Minibinder substitutions against a bacterial DUF6036 domain-containing protein

Target, a bacterial DUF6036 domain-containing protein: MTRKPREILPLRAPLEAVHRHLERCEGDIIGGAAASILGKPRITADVDVMILLSVDDLPAFLEAAAQEGLEPRIPDALDFARRHRVLLLRHRESGINVDISLGILPFEQEAVERSQVHRIGSIELRLPTPEDFIIFKAVAHRPVDLEDIRAVIAKHPNLDRERIRGWVQAFAEVLEMPELWEDIAPLLEER

Starting binder: MDIEFPFFSEKDRARLRSLGGLSDRWAYLRYKAAQIVNGEEEDASEEEKAIMERLRKLLNLPPQ

Predicted complex (target, then binder):
């Protein structure tokens, strides 16, 4: 006899909906849920996703998302996604926000291709590698992102540090923001 | 650095800043990469031209 699922995480329903929907395209879970699994568990209120989809395919993608209970949470969701490559959805049943980024950069294509499936209880999630997660957070460069990087480094002693350095330095050069690399380099130099 | 985003209204910036898995920097990079890929590089400031040229290298595209 299986016991009642009283231990279902608040994000279970939207994560399952996203996982089923992502069978239609290449994508993975990012953000706080990925941080909690790859690093140190922390409270996160939203589901963040990245997919490799042309903006021209968004109307069909959105129609399919509605079948999984994922609906726009702003009136101009398609226009916003065309401008900023983020589709702002909500999982109707749970009320939980689902933010879907449309990757386009070679790094983002590689990160999705390199992503791995994780099983957390009964939930299956596709997540970036620890290295690629660190690269995403290093470029985002907010205080919470740096803390997520610390936690992932601590949990994963055998990181491909040259991959992290190469991509973070490349983005730092593009943006003229040397702090993107300088603020994480000491964390990676532990031996 | 202070980068101007002509298509980023204050409402859009507020939305982008509230996203847990995203930042203004990723939104900017994706937006500019899309412009380059689509050949929509218009009235860029001198600072933006330098950024776009470095981004073209990252995208493996020839310099302009």
């Amino acid at each position: 006899m299986t016991r009642k699922p009283r231990e279902i995480l608040p994000l279970r329903a939207p994560l399952e909906a996203v996982h089923r929907h992502l069978e239609r395209c290449e994508g993975d879970i990012i953000g706080g849920a990925a941080a909690s699994i790859l690093g140190k568990p922390r409270i996160t209120a939203d589901v963040d996703v990245m997919i490799l989809l042309s903006v021209d395919d968004l109307p069909a993608f959105l129609e399919a998302a509605a079948q999984e209970g994922l609906e726009p949470r702003i009136p101009d969701a398609l226009d916003f996604a065309r401008r900023h490559r983020v589709l702002l959805l909500r999982h109707r049943e749970s009320g939980i926000n689902v933010d879907i980024s449309l990757g386009i950069l070679p790094f983002e294509q590689e990160a999705v291709e390199r992503s791995q499936v994780h099983r957390i209880g009964s939930i299956e999630l596709r997540l970036p590698t620890p290295e690629d997660f660190i690269i995403f957070k290093a470029v985002a460069h907010r205080p919470v992102d740096l803390e997520d990087i610390r936690a992932v480094i601590a949990k994963h002693p055998n990181l491909d540090r040259e991959r992290i350095r190469g991509w973070v330095q490349a983005f730092a050069e593009v943006l003229e923001m040397p702090e993107l690399w300088e603020d994480i380099a000491p964390l990676l130099e532990e031996r | 650095m202070d980068i101007e985003f002509p298509f980023f209204s204050e409402k859009d910036r507020a939305r982008l800043r509230s996203l847990g898995g995203l930042s203004d920097r990723w939104a900017y990079l994706r937006y500019k990469a899309a412009q380059i890929v689509n050949g929509e590089e218009e009235d860029a400031s001198e600072e933006e031209k330098a950024i776009m040229e470095r981004l073209r290298k990252l995208l493996n595209l020839p310099p302009q």

All structures and binding outcomes here were predicted from a modelled interface, not measured.

1. A33N/R54Y was predicted to bind far worse than the starting design, which remained the current lead. Binder A33, in helix 2, had rested on target L105, while R54, in helix 3, had formed a salt bridge with target E176 and hydrogen bonds to the E173 and V174 backbone. The mutant could not be placed reliably, so neither substitution could be singled out.

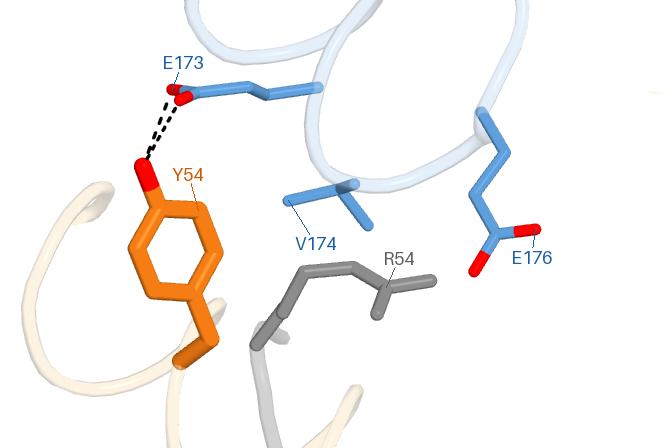
R54Y beside target E173, V174 and E176, with the old side chain gray, the new one orange and target residues blue. Here and below, any dashes link polar atoms that lie close in one sampled model; the text goes by what most predictions agree on, which may be fewer bonds.

2. L19I/Y28S/L29V was computed to be neutral and was set aside. In the binder's loop, I19 kept target L88 and D99 but lost V86. In helix 2, the small S28 left target L175, and V29 traded F171 for L105. These hydrophobic contacts apparently tolerated some trimming.

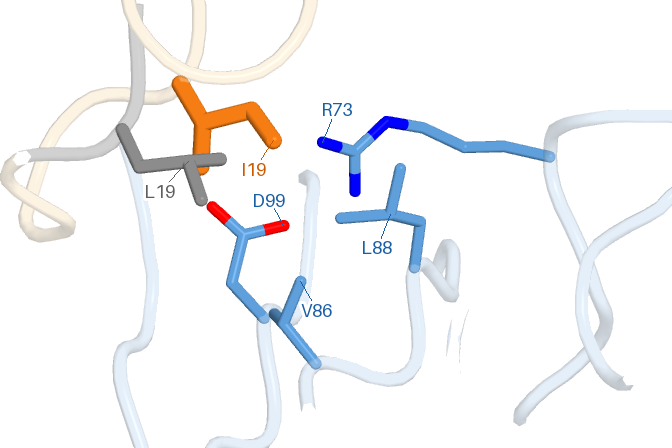
L19I with target R73, V86, L88 and D99.

3. R15F/R25Y/W26F left predicted binding about the same and was not kept. Binder F15, in helix 1, gave up a salt bridge to target D76. In helix 2, Y25 and F26 lost hydrogen bonds to the target backbone at A140 and F136. F26 retained most of the tryptophan's packing, and new contacts from binder D24 may have compensated.

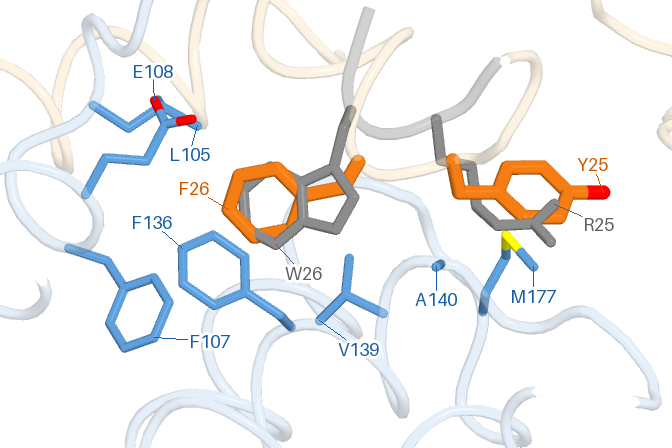
W26F and R25Y with target L105, F107, F136, V139, A140 and M177.

4. R30L/I51V was expected to hurt and was dropped. Binder R30, in helix 2, had paired with target E108 and lain against R85 and I104, all of which leucine only grazed. Position 51, in helix 3, stayed marginal, so weaker engagement at position 30 seemed the likelier cause.

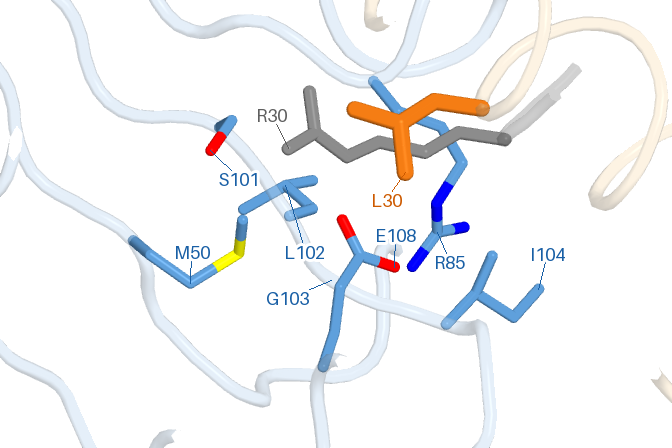
R30L with target R85, S101, L102, I104 and E108.

5. R25K/L59M was computed to be favorable and became the current lead. Binder K25 kept the hydrogen bond to target A140 and added packing against L175 and L180. M59, in helix 3, reached target L105 as well as P106. Either flexible side chain may have helped by covering more nonpolar surface.

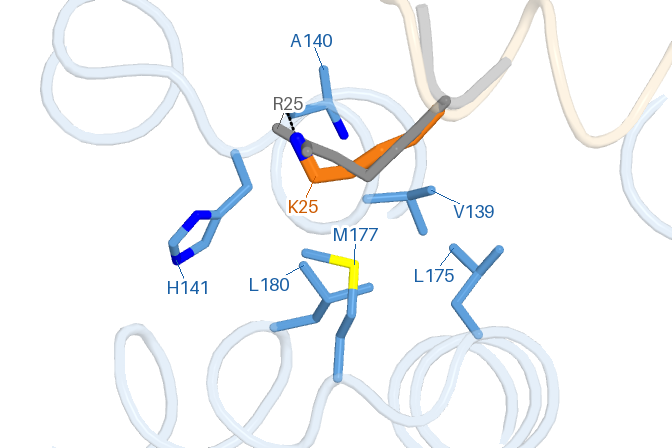
R25K with target V139, A140, L175, M177 and L180.

6. L16I/L19A/A27F was predicted to bind about as well as the current lead, which stood. Binder I16, in helix 1, drew back from target F80, and A19 scarcely reached L88. F27, in helix 2, found target H84, possibly offsetting those losses.

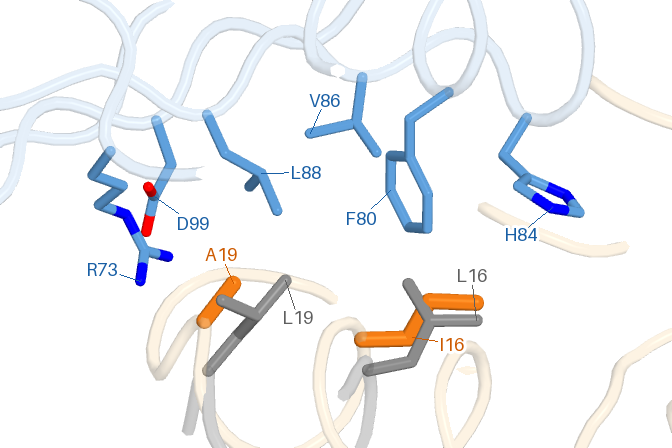
L19A and L16I with target R73, F80, H84, L88 and D99.

7. R15H/L16I was expected to make little difference and was not adopted. Binder H15 stayed against target F80 and L88 but lost I74 and the D76 salt bridge, while I16 again only brushed F80. The salt bridge appeared dispensable, as in mutant 3.

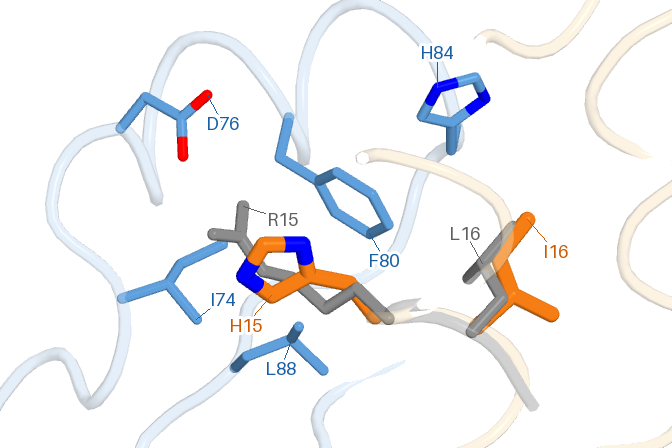
R15H and L16I with target I74, D76, F80, H84 and L88.

8. R15K/L29R/R54K was computed to be strongly unfavorable and was discarded. No reliable complex emerged to show new contacts. Binder L29 had sat against target F171 and L175, so a charge on that hydrophobic patch was a plausible cause, although both lysine substitutions also altered residues that had formed salt bridges.

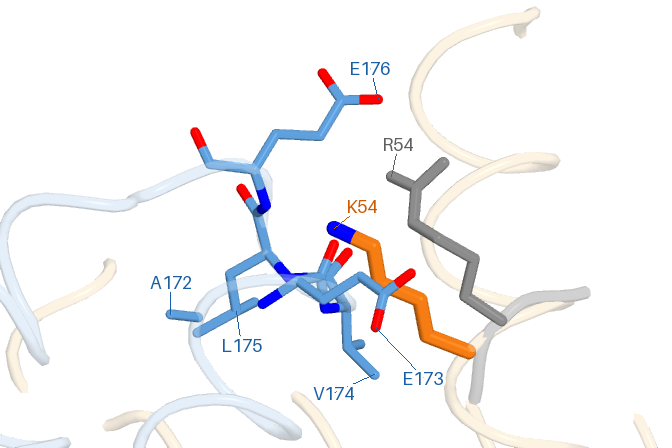
R54K, laid onto the earlier design's pose, with target E173, V174 and E176.

9. With R15H/L22I, predicted binding was essentially unchanged, and the current lead stayed. Binder H15 again lost target D76. In the loop, I22 still met target V86 but lacked the backbone hydrogen bond to R142, suggesting that this bond was also expendable.

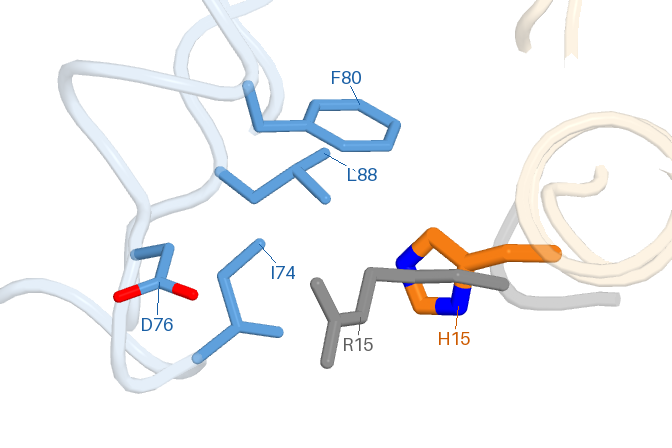
R15H with target I74, D76, F80 and L88.

10. W26L/R30H was computed to be neutral and was not carried forward. Binder W26 had filled a broad target pocket including F107, F136, V139 and F171, whereas leucine held only F136. H30 replaced the salt bridge to target E108 with a hydrogen bond and added R85 and L105. The contacts did not fully explain why so much lost packing was tolerated.

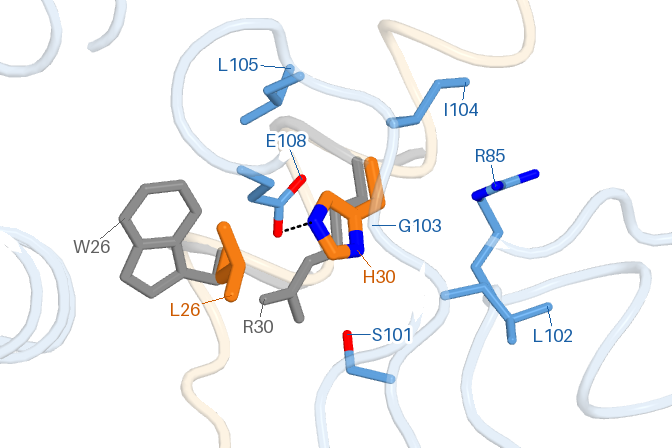
R30H and W26L with target R85, I104, L105 and E108.

11. A33L/R54K was predicted to bind worse and was rejected. Binder L33 added target I104. K54 kept the E176 salt bridge but lost the hydrogen bond to the V174 backbone and some packing. Arginine's branched tip can span more acceptors than lysine's amine, which may have mattered, though the bulkier L33 could not be excluded.

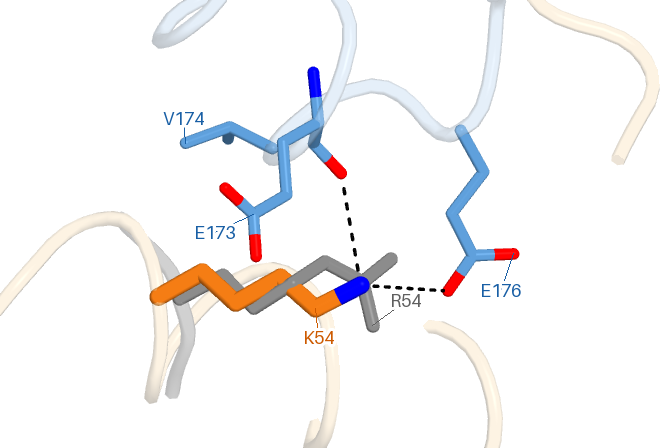
R54K with target E173, V174 and E176.

12. W26F/L58M/M59V was expected to hurt, leaving the current lead in place. Binder F26 lost target F107, E108, A140 and the F136 hydrogen bond. In helix 3, M58 lost target V174, and the short V59 left L105 and hardly reached P106. Since F26 had been tolerated in mutant 3, the thinner helix 3 packing probably contributed.

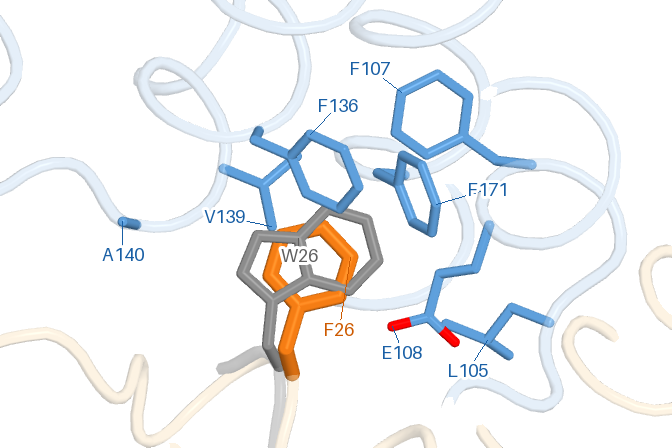
W26F with target L105, F107, F136, V139, A140 and F171.

13. L22Y/R54Y/M59Y was computed to be unfavorable and was dropped. Binder Y22 lost target V86, while Y59 traded L105 packing for a hydrogen bond to the I104 backbone. The uncharged Y54 merely leaned on target V174, without arginine's salt bridge or hydrogen bonds, a likely part of the cost.

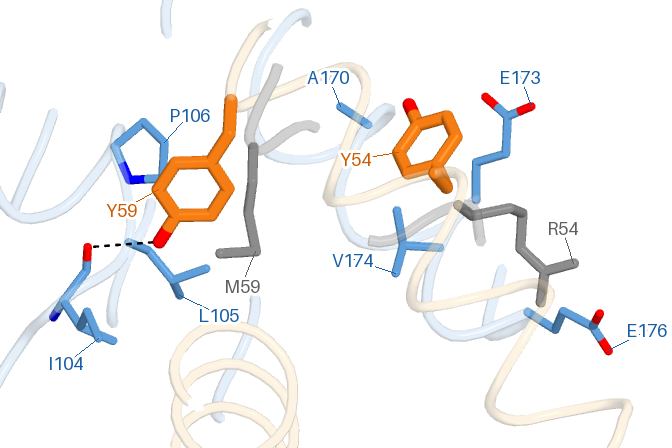
R54Y and M59Y with target I104, P106, E173, V174 and E176.

14. L19F/R30V was predicted to bind better and took over as the current lead. Where binder L19 had met only target L88, the larger ring also spread across D48, V86, D99, I100 and S101. V30 gave up target I104 and the E108 salt bridge for contact with R85. Broader loop packing seemed the likelier source of the gain, and the salt bridge appeared inessential.

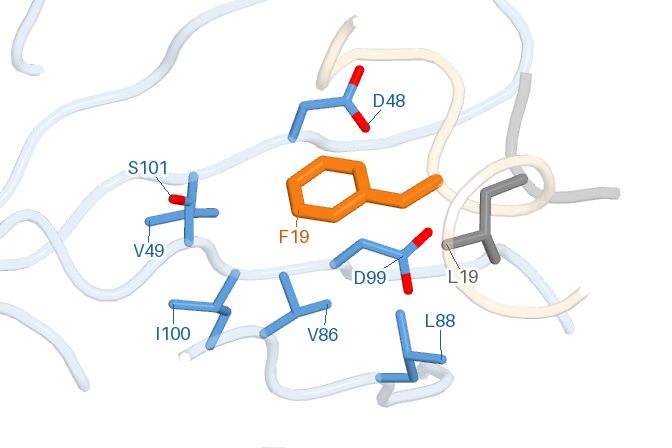
L19F with target D48, V86, L88, D99, I100 and S101.

15. K25R/V30H was expected to hurt and was not kept. Binder R25 added a hydrogen bond to the target V139 backbone, and H30 made one to E108, so local contacts did not explain the result. Elsewhere, binder F19 lost target D48 and I100, and binder S18 lost its bond to R73.

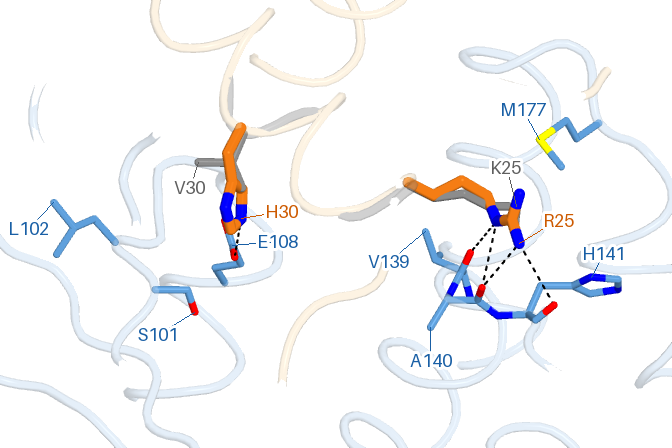
K25R and V30H with target E108, V139, A140 and M177.

16. G20P/Y28L/V30H was expected to help and became the current lead. Binder P20 lost a backbone hydrogen bond to target R142 but may have stiffened the loop. L28 kept target L175, and H30 bonded to E108. Because V30H had also appeared in the unfavorable mutant 15, it could not be credited alone.

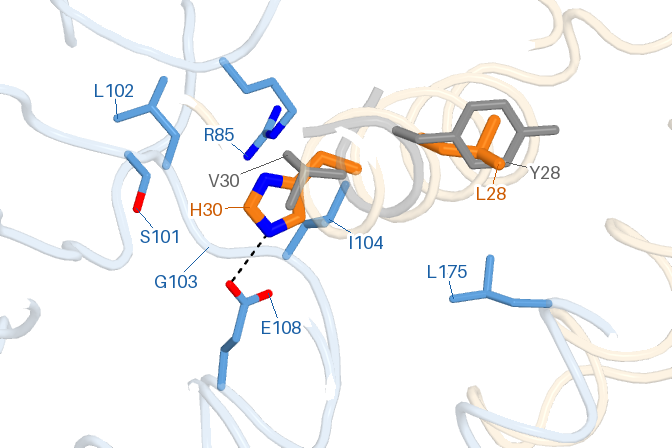
V30H and Y28L with target R85, I104, E108 and L175.

17. F19L/L58F was predicted to bind worse and was discarded. Binder F19 by then lay against target I74, F80 and L88, of which leucine kept only L88. F58 preserved the leucine's contacts and added target L105. Lost loop packing was the simpler explanation, though crowding at position 58 remained possible.

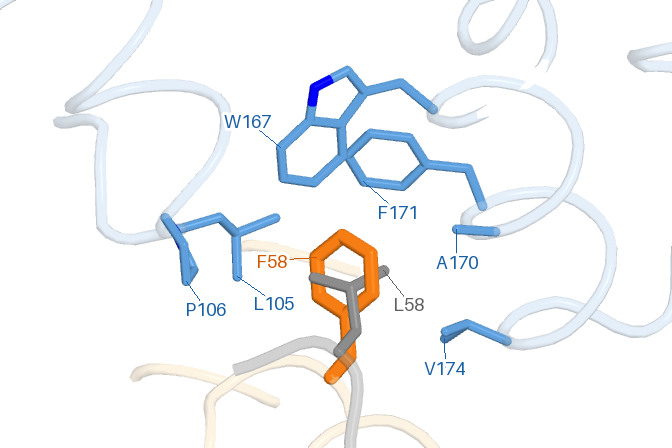
L58F with target L105, W167, A170, F171 and V174.

The best design was mutant 16, which carried L19F/G20P/R25K/Y28L/R30H/L59M and was predicted to bind far better than the start, with a confidently modelled interface.

Final binder: MDIEFPFFSEKDRARLRSFPGLSDKWALLHYKAAQIVNGEEEDASEEEKAIMERLRKLMNLPPQ

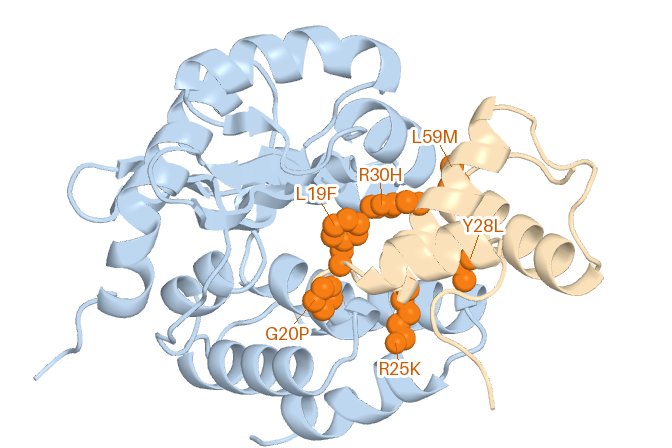
The final complex, with the target pale blue, the binder pale orange and side chains that differ from the start as orange spheres.

The predictions favored broad hydrophobic coverage with a polar anchor, although no substitution was tested alone. The anchor was binder R54, which engaged target E176 and the backbone of E173 and V174. Every mutant that replaced it was predicted to bind worse.

Around it, the favored binder placed leucines at 28, 29, 55 and 58 against the target surface from W167 to L175, with M59 on L105. K25 lay along target V139, L175 and M177, and W26 filled the F136 pocket, though smaller hydrophobic residues were sometimes tolerated there. An aromatic F19 covered the region around target L88. Position 30 depended on context, with histidine bonding to target E108 in the best design, while position 15 did not appear to need its charge.

The predictions argued against replacing R54 and, more tentatively, against placing a charge at 29, shrinking F19 or M59, or exchanging L58.